The target is the recombination protein NinB from Alcaligenaceae, or possibly one domain of it: MDKQVFVLSSSQVRRNAVLAVMEAGDNMRVEIKPKGRTPAQNAFSHAWYEEISEAFPEDDELGWKCYCKLHHGVPILRAEDEEFRLAYDGTIKGLAYEQKLLAMRVFPVTSRMNVGQLTKYANAVRDDFAARGLLLEVKGA

The starting binder is a nanobody of 114 residues: QVQLVESGGGLVQVGGSLRLSCVVSGSGFSDDHIGWYRQAPGKRREMVADIFPNGRIFYAGSVKGRFTISRDNAKKTSYLQMNNVKPEDTGVYYCRLFDGDYYWGQGTQVTVSS

Structure prediction before any mutation:
Amino acid sequence: MDKQVFVLSSSQVRRNAVLAVMEAGDNMRVEIKPKGRTPAQNAFSHAWYEEISEAFPEDDELGWKCYCKLHHGVPILRAEDEEFRLAYDGTIKGLAYEQKLLAMRVFPVTSRMNVGQLTKYANAVRDDFAARGLLLEVKGA
Amino acid sequence: QVQLVESGGGLVQVGGSLRLSCVVSGSGFSDDHIGWYRQAPGKRREMVADIFPNGRIFYAGSVKGRFTISRDNAKKTSYLQMNNVKPEDTGVYYCRLFDGDYYWGQGTQVTVSS
Repeated sequence: MDKQVFVLSSSQVRRNAVLAVMEAGDNMRVEIKPKGRTPAQNAFSHAWYEEISEAFPEDDELGWKCYCKLHHGVPILRAEDEEFRLAYDGTIKGLAYEQKLLAMRVFPVTSRMNVGQLTKYANAVRDDFAARGLLLEVKGA
Repeated sequence: QVQLVESGGGLVQVGGSLRLSCVVSGSGFSDDHIGWYRQAPGKRREMVADIFPNGRIFYAGSVKGRFTISRDNAKKTSYLQMNNVKPEDTGVYYCRLFDGDYYWGQGTQVTVSS
């Protein structure tokens, strides 16, 4: 028995989702959550840091991930996620630049993002490295 | 309050040179990432060059070999030396600083005349 998934983008889809719940058999689970990342979006994000490190050997894959998190992830979350902003501003914001990069090794940034924020992040990373001569592509859309 | 003020824009002939300055106040500067961006009429804002606190520099392909970015930490100033300018270099040039947030200057107009 395959699961049913509804993206609640219109009142008609909402009504269809309600009907599916009402028609569901016993011992079924209903899950309502924000629209999350696809497995493909996760996979291509990992491939990008490897591709960057190959093109720019001045740092390794983790170093470039930390650069991207700091330069492109942090601004998005500071603007849109108050809990993140308070935690970042109270701990990391006052550090020297190299210490901020070190903190990005462990500080949760992309793992806190919703789909819209990850799209902004991906676009910012793509634009940044295109300007440096590396075209990063979204694969498996 | 971090503020960036660009200056040095103006009219320059094709093949000529121009130096832009970005003076920063309200920041320590020496530990900040600095970038120069431009926006041509009818186009999106694009990166021209940036310089990291450790001295690492990157250039857009369209300006590599012609433009030079530098910083003077004592004066809290970044410079963009524009040599051998072309008509496509016409636009408003913006300085950008990153200290954990991004800050932009007001821009300075560069017009390359034939």

Residues are numbered sequentially along each chain, not by an antibody scheme. Every structure and every verdict on binding comes from a computed prediction of the interface, not from measurement.

The site on NinB is mostly helical. The binder's CDR2 sets Phe52 against target Tyr67 and Tyr97, while its CDR3 brings Phe98 and Tyr102 onto the surface around target His71. Two salt bridges accompany these aromatic contacts, joining binder Asp50 to target Arg132 and binder Asp101 to target Arg78. Each round is compared with the baseline, the best design so far.

## Round 1: N54D

Binder Asn54, in CDR2, only grazes target Glu98. Replacing it with aspartate leaves predicted binding about the same, and the baseline stands. The edit puts two negative charges close together, while salt bridges appear elsewhere, from binder Arg44 and Arg56 to target Asp127 and Asp59 respectively. These effects may cancel.

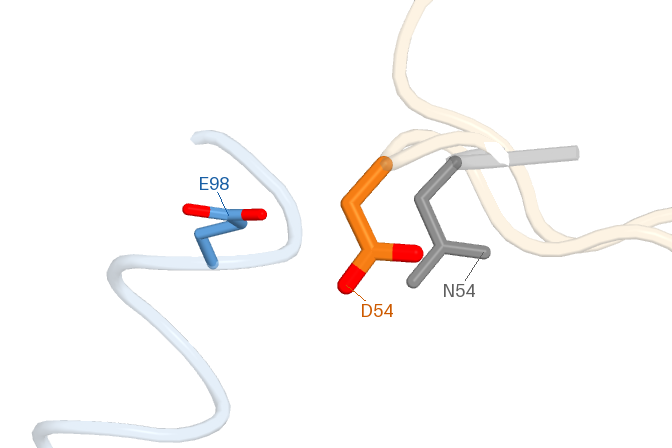
N54D beside target Glu98, with the old side chain gray, the new one orange and the target blue. Throughout, dashed lines are the polar contacts of just the one model drawn; a bond that most other predictions lack is treated as absent in the text.

## Round 2: G100Y

Binder Gly100, in CDR3, lightly touches target Val74, Pro75, Arg78, Tyr88 and Lys100. With tyrosine here, the design is a poorer predicted binder and is set aside. The ring merely brushes target Lys93 and the pose shifts, breaking the links from binder Phe98, Asp99 and Asp101 to target Leu70, Lys100 and Arg78 respectively. The side chain is probably too bulky for this spot.

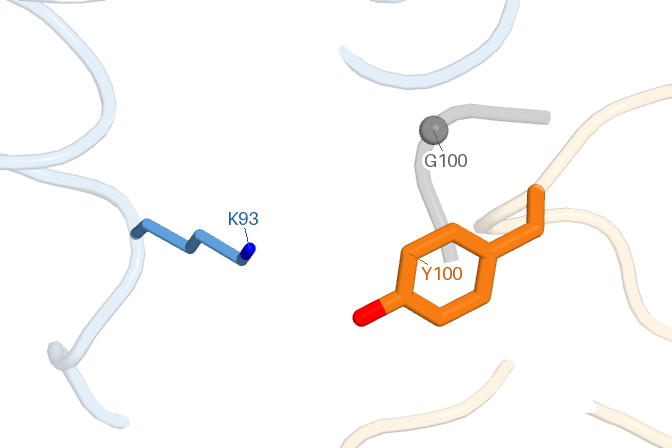
G100Y near target Lys93, with the old binder laid onto the new pose.

## Round 3: R56K

Binder Arg56, in CDR2, rests against target Glu58. The lysine variant is expected to bind about as well and is not kept. Lysine hydrogen-bonds to the backbone of that glutamate, so either positive side chain seems to suit this acidic loop.

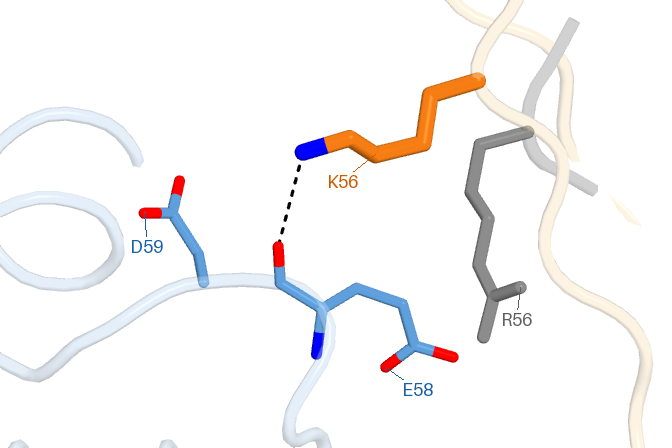
R56K with target Glu58 and Asp59.

## Round 4: H33T, N54D and G100D

Binder His33, in CDR1, lies against target His71, whereas binder Asn54 and Gly100 make only glancing contacts. Editing all three gives a better predicted binder, which becomes the baseline.

Binder Thr33 keeps the histidine contact, and Asp54 again sits near target Glu98. Binder Asp100 nestles against target Arg78, hydrogen-bonds to Tyr88 and forms salt bridges with Lys93 and Lys100. A small acid plausibly suits this basic patch, but neither G100D nor H33T is tested alone, so the credit cannot be assigned.

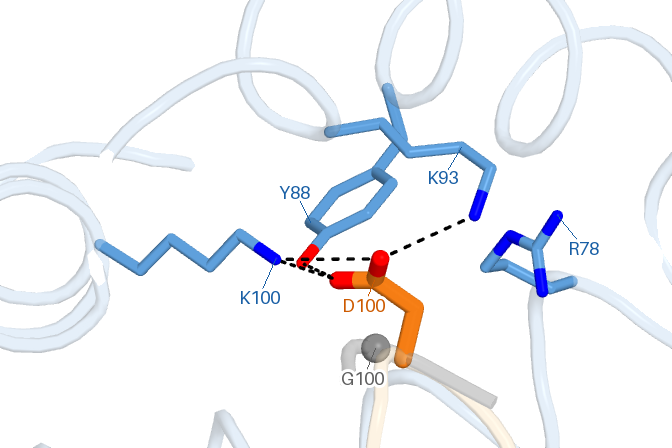
G100D among target Arg78, Tyr88, Lys93 and Lys100.

## Round 5: D31N

In CDR1, binder Asp31 touches target Ala96 and hydrogen-bonds to the backbone of Tyr97. The asparagine variant is expected to be a stronger binder and is carried forward. It keeps both contacts, lies against target Tyr97 and adds a hydrogen bond to the Leu95 backbone. A neutral amide can donate hydrogen bonds and is easier to withdraw from water than a carboxylate, and either property could help.

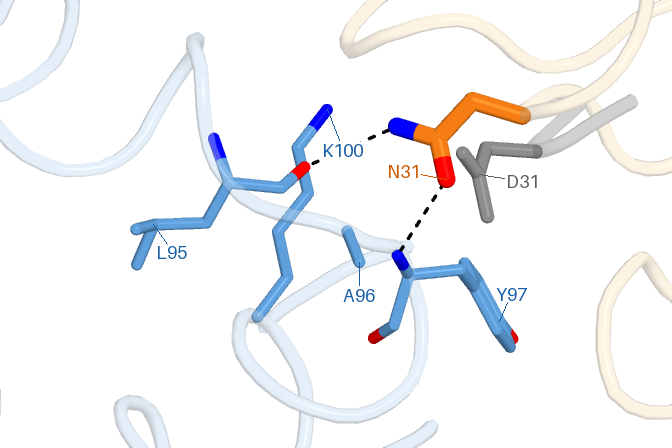
D31N with target Leu95, Ala96, Tyr97 and Lys100.

## Round 6: P53G

Binder Pro53, in CDR2, leans on target Tyr97. By the model, glycine makes the design more likely to bind, and the edit joins the baseline. Gly53 scarcely reaches the tyrosine, but binder Asp54 now lies against it and binder Phe52 meets target Trp64. A more flexible loop may let these neighbours settle, outweighing the lost contacts of binder Asn31 with target Tyr97 and of binder Asp101 with target Arg78.

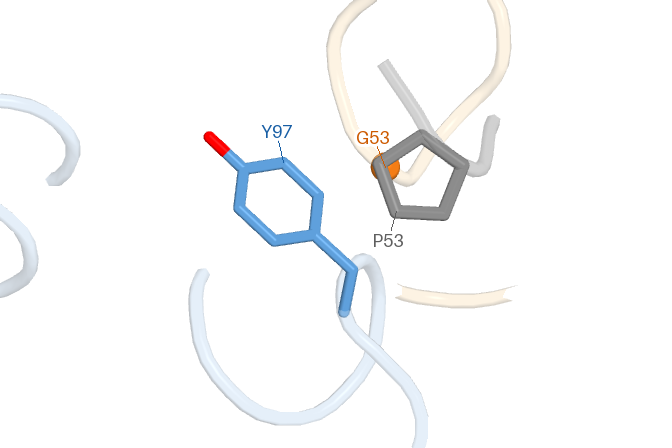
P53G beside target Tyr97.

## Round 7: G53R, D99Y and D100F

Binder Gly53 has little contact, while Asp99 and Asp100 both pair with target Lys100, and the latter also engages target Tyr88 and Lys93. The triple edit is expected to give a weaker binder, so the baseline stays. Binder Arg53 reaches target Tyr97, and both new rings touch target Lys93. Trading two acids for aromatics in a basic patch is a likely cost, even though binder Asp32 takes up a salt bridge to target Lys100, but the edits are not separated.

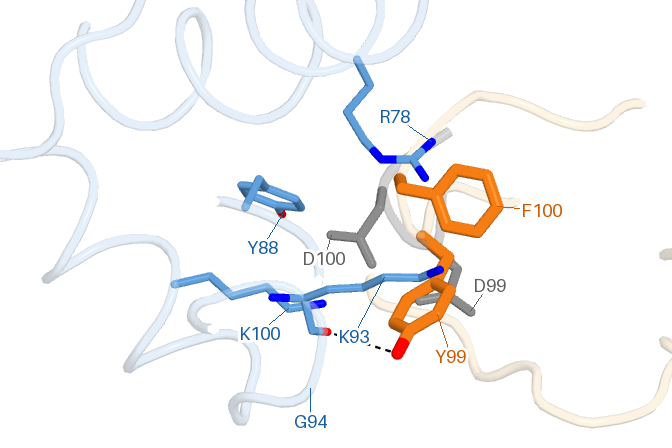
D100F and D99Y with target Arg78, Tyr88, Lys93, Gly94 and Lys100.

## Round 8: D100S

This edit removes the charge by which binder Asp100 pairs with target Lys93 and Lys100. Predicted binding hardly moves, and aspartate is retained. Serine loses both salt bridges but still hydrogen-bonds to target Tyr88 and fits against Arg78 and Lys93. Small size and hydrogen bonding may therefore matter more here than charge.

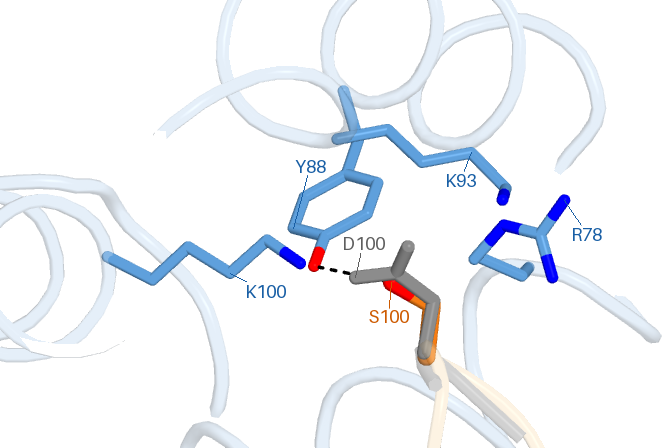
D100S among target Arg78, Tyr88, Lys93 and Lys100.

## Round 9: G53M, D100V and Y102Q

Binder Gly53 skims target Tyr97, binder Asp100 occupies the basic patch, and binder Tyr102 lies on target His71 and His72. Together the replacements make a far poorer predicted binder and are discarded. The model cannot place this variant reliably, so there are no new contacts to explain the drop or single out an edit.

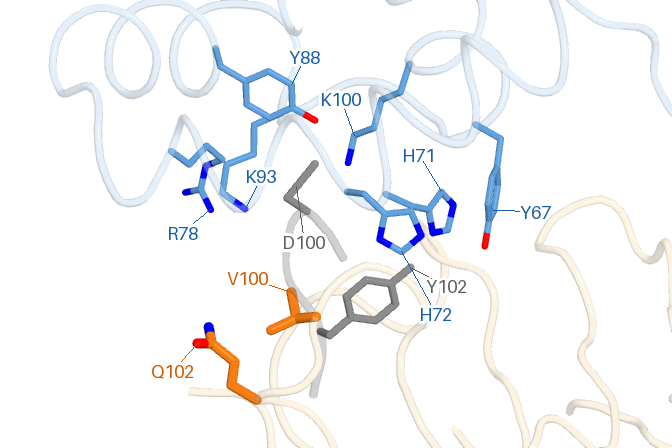
D100V and Y102Q laid onto the earlier design's pose, with target Tyr67, His71, His72, Arg78, Tyr88, Lys93 and Lys100.

## Round 10: N31G

Binder Asn31 now rests only on target Ala96. With glycine the design is about as likely to bind, by the model, and the baseline is unchanged. Just a faint contact with target Tyr97 remains, which suggests that the amide contributes little in this baseline.

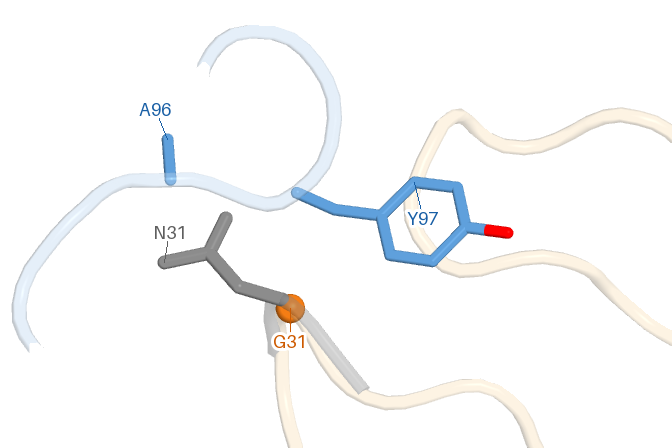
N31G with target Ala96 and Tyr97.

## Round 11: Y102Q

Binder Tyr102 hydrogen-bonds to target His71 and lies against both it and His72. Glutamine gives a comparable predicted binder and is not adopted. It bonds to the backbone of target His71, while binder Asp101 regains target Arg78 and binder Tyr37 meets target Ala131. The ring appears replaceable, and this edit alone does not account for round 9.

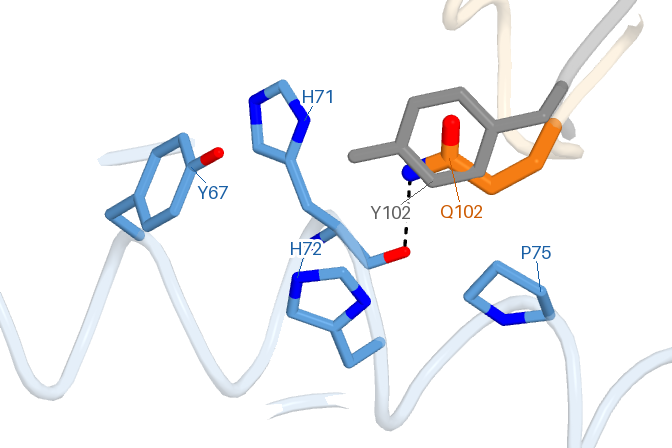
Y102Q with target Tyr67, His71, His72 and Pro75.

## Round 12: Y102G

The same binder tyrosine, on target His71 and His72, now becomes glycine. The model finds this design less likely to bind, and tyrosine stays. Gly102 makes no lasting contact, and binder Asn31 leaves target Ala96. Binder Tyr37 and Asp101 gain the same contacts as with glutamine, so the difference probably lies in having a side chain that reaches target His71.

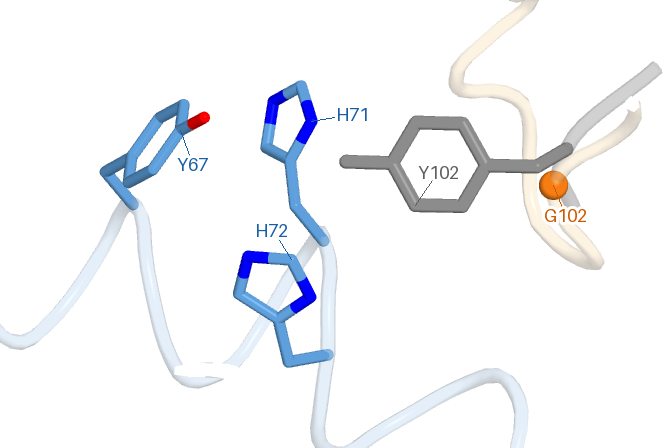
Y102G with target Tyr67, His71 and His72.

## Round 13: D50E, F52L and F98G

Binder Asp50 pairs with target Arg132, binder Phe52 covers target Trp64 and Tyr67, and binder Phe98 covers target Leu70 and His71. The variant is expected to be a much weaker binder and is dropped.

In a shifted pose, binder Glu50 keeps the salt bridge and Leu52 touches target Tyr67 and Tyr97, but binder Gly98 has no stable partner. The backbone hydrogen bond from binder Met47 to target Ala131 also disappears. Lost aromatic packing is a plausible cause, though no edit is isolated.

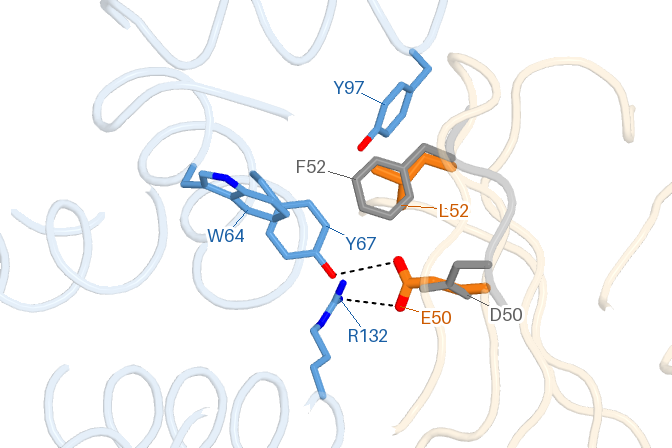
F52L and D50E with target Trp64, Tyr67, Tyr97 and Arg132.

## Round 14: N31V

Valine replaces binder Asn31, which sits on target Ala96. The prediction is essentially unchanged, so asparagine remains. Valine finds no consistent contact. Since glycine is also tolerated, the gain in round 5 may owe more to removing a charge than to adding an amide, although CDR2 has changed in between.

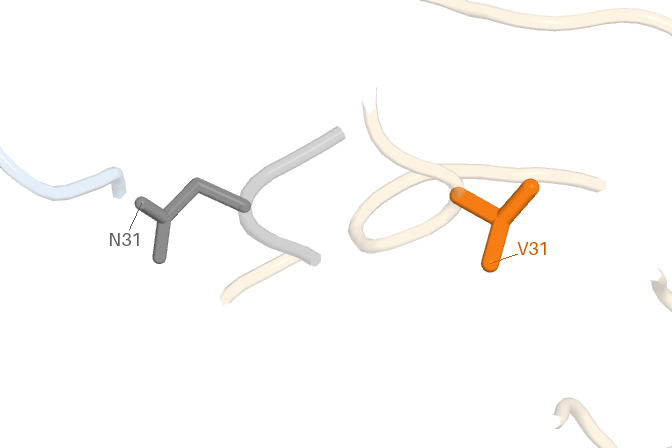
N31V, with the old binder laid onto the new pose and no target residue close enough to draw.

## Round 15: D101E

Binder Asp101, in CDR3, only brushes target Pro75. Lengthening it to glutamate yields neither a better nor a poorer predicted binder, and the baseline holds. The longer acid forms a salt bridge with target Arg78, but water exposure and the cost of ordering a flexible side chain may offset that gain.

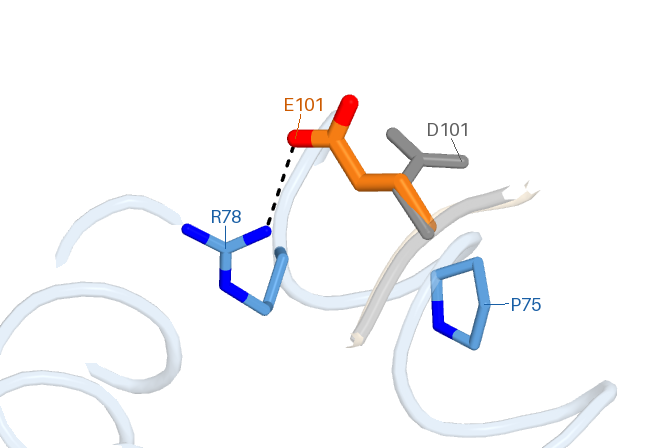
D101E with target Pro75 and Arg78.

## Round 16: F52N, F98Q and D99F

Binder Phe52 and Phe98 together contact target Trp64, Tyr67, Leu70 and His71, while binder Asp99 pairs with target Lys100. With all three replaced, the design is far less likely to bind, by the model, and is not kept. No dependable pose emerges, so contacts cannot explain the result. As in round 13, both phenylalanines are gone, which suggests that at least one is important.

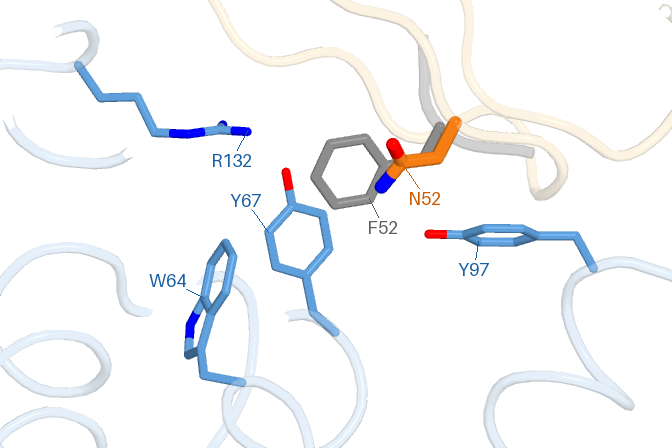
F52N with target Trp64, Tyr67, Tyr97 and Arg132.

## The resulting design

The best design is the baseline from round 6, a far better predicted binder than the start, with a confidently modelled interface. It carries D31N, H33T, P53G, N54D and G100D: QVQLVESGGGLVQVGGSLRLSCVVSGSGFSNDTIGWYRQAPGKRREMVADIFGDGRIFYAGSVKGRFTISRDNAKKTSYLQMNNVKPEDTGVYYCRLFDDDYYWGQGTQVTVSS

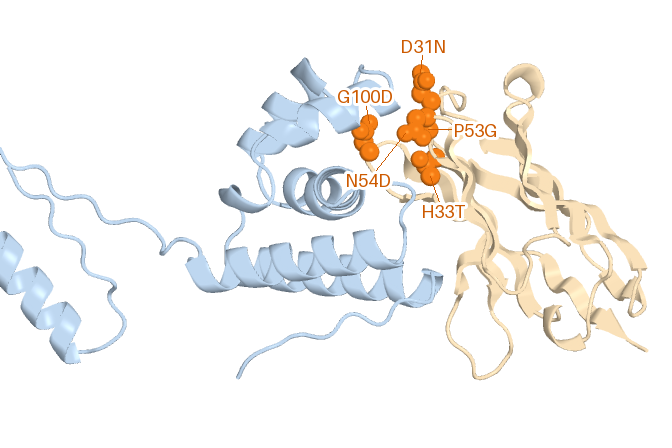
The whole final complex, with the target pale blue, the binder pale orange and side chains that differ from the start as orange spheres.

The predictions favor keeping aromatic residues at binder positions 52 and 98, against target Trp64, Tyr67, Leu70 and His71, although the evidence comes from combined edits. Around this centre, the best design pairs binder Asp50, Arg56 and Asp99 with target Arg132, Asp59 and Lys100 respectively.

Elsewhere in the binder, they favor a small hydrogen-bonding residue, aspartate or serine, at 100, and tyrosine or glutamine at 102 to reach target His71. Glycine is preferred to proline at binder position 53, and a neutral residue to aspartate at 31. They disfavor a bulky ring at 100, glycine at 102 and the removal of both central phenylalanines, and an extra salt bridge does not by itself ensure stronger predicted binding.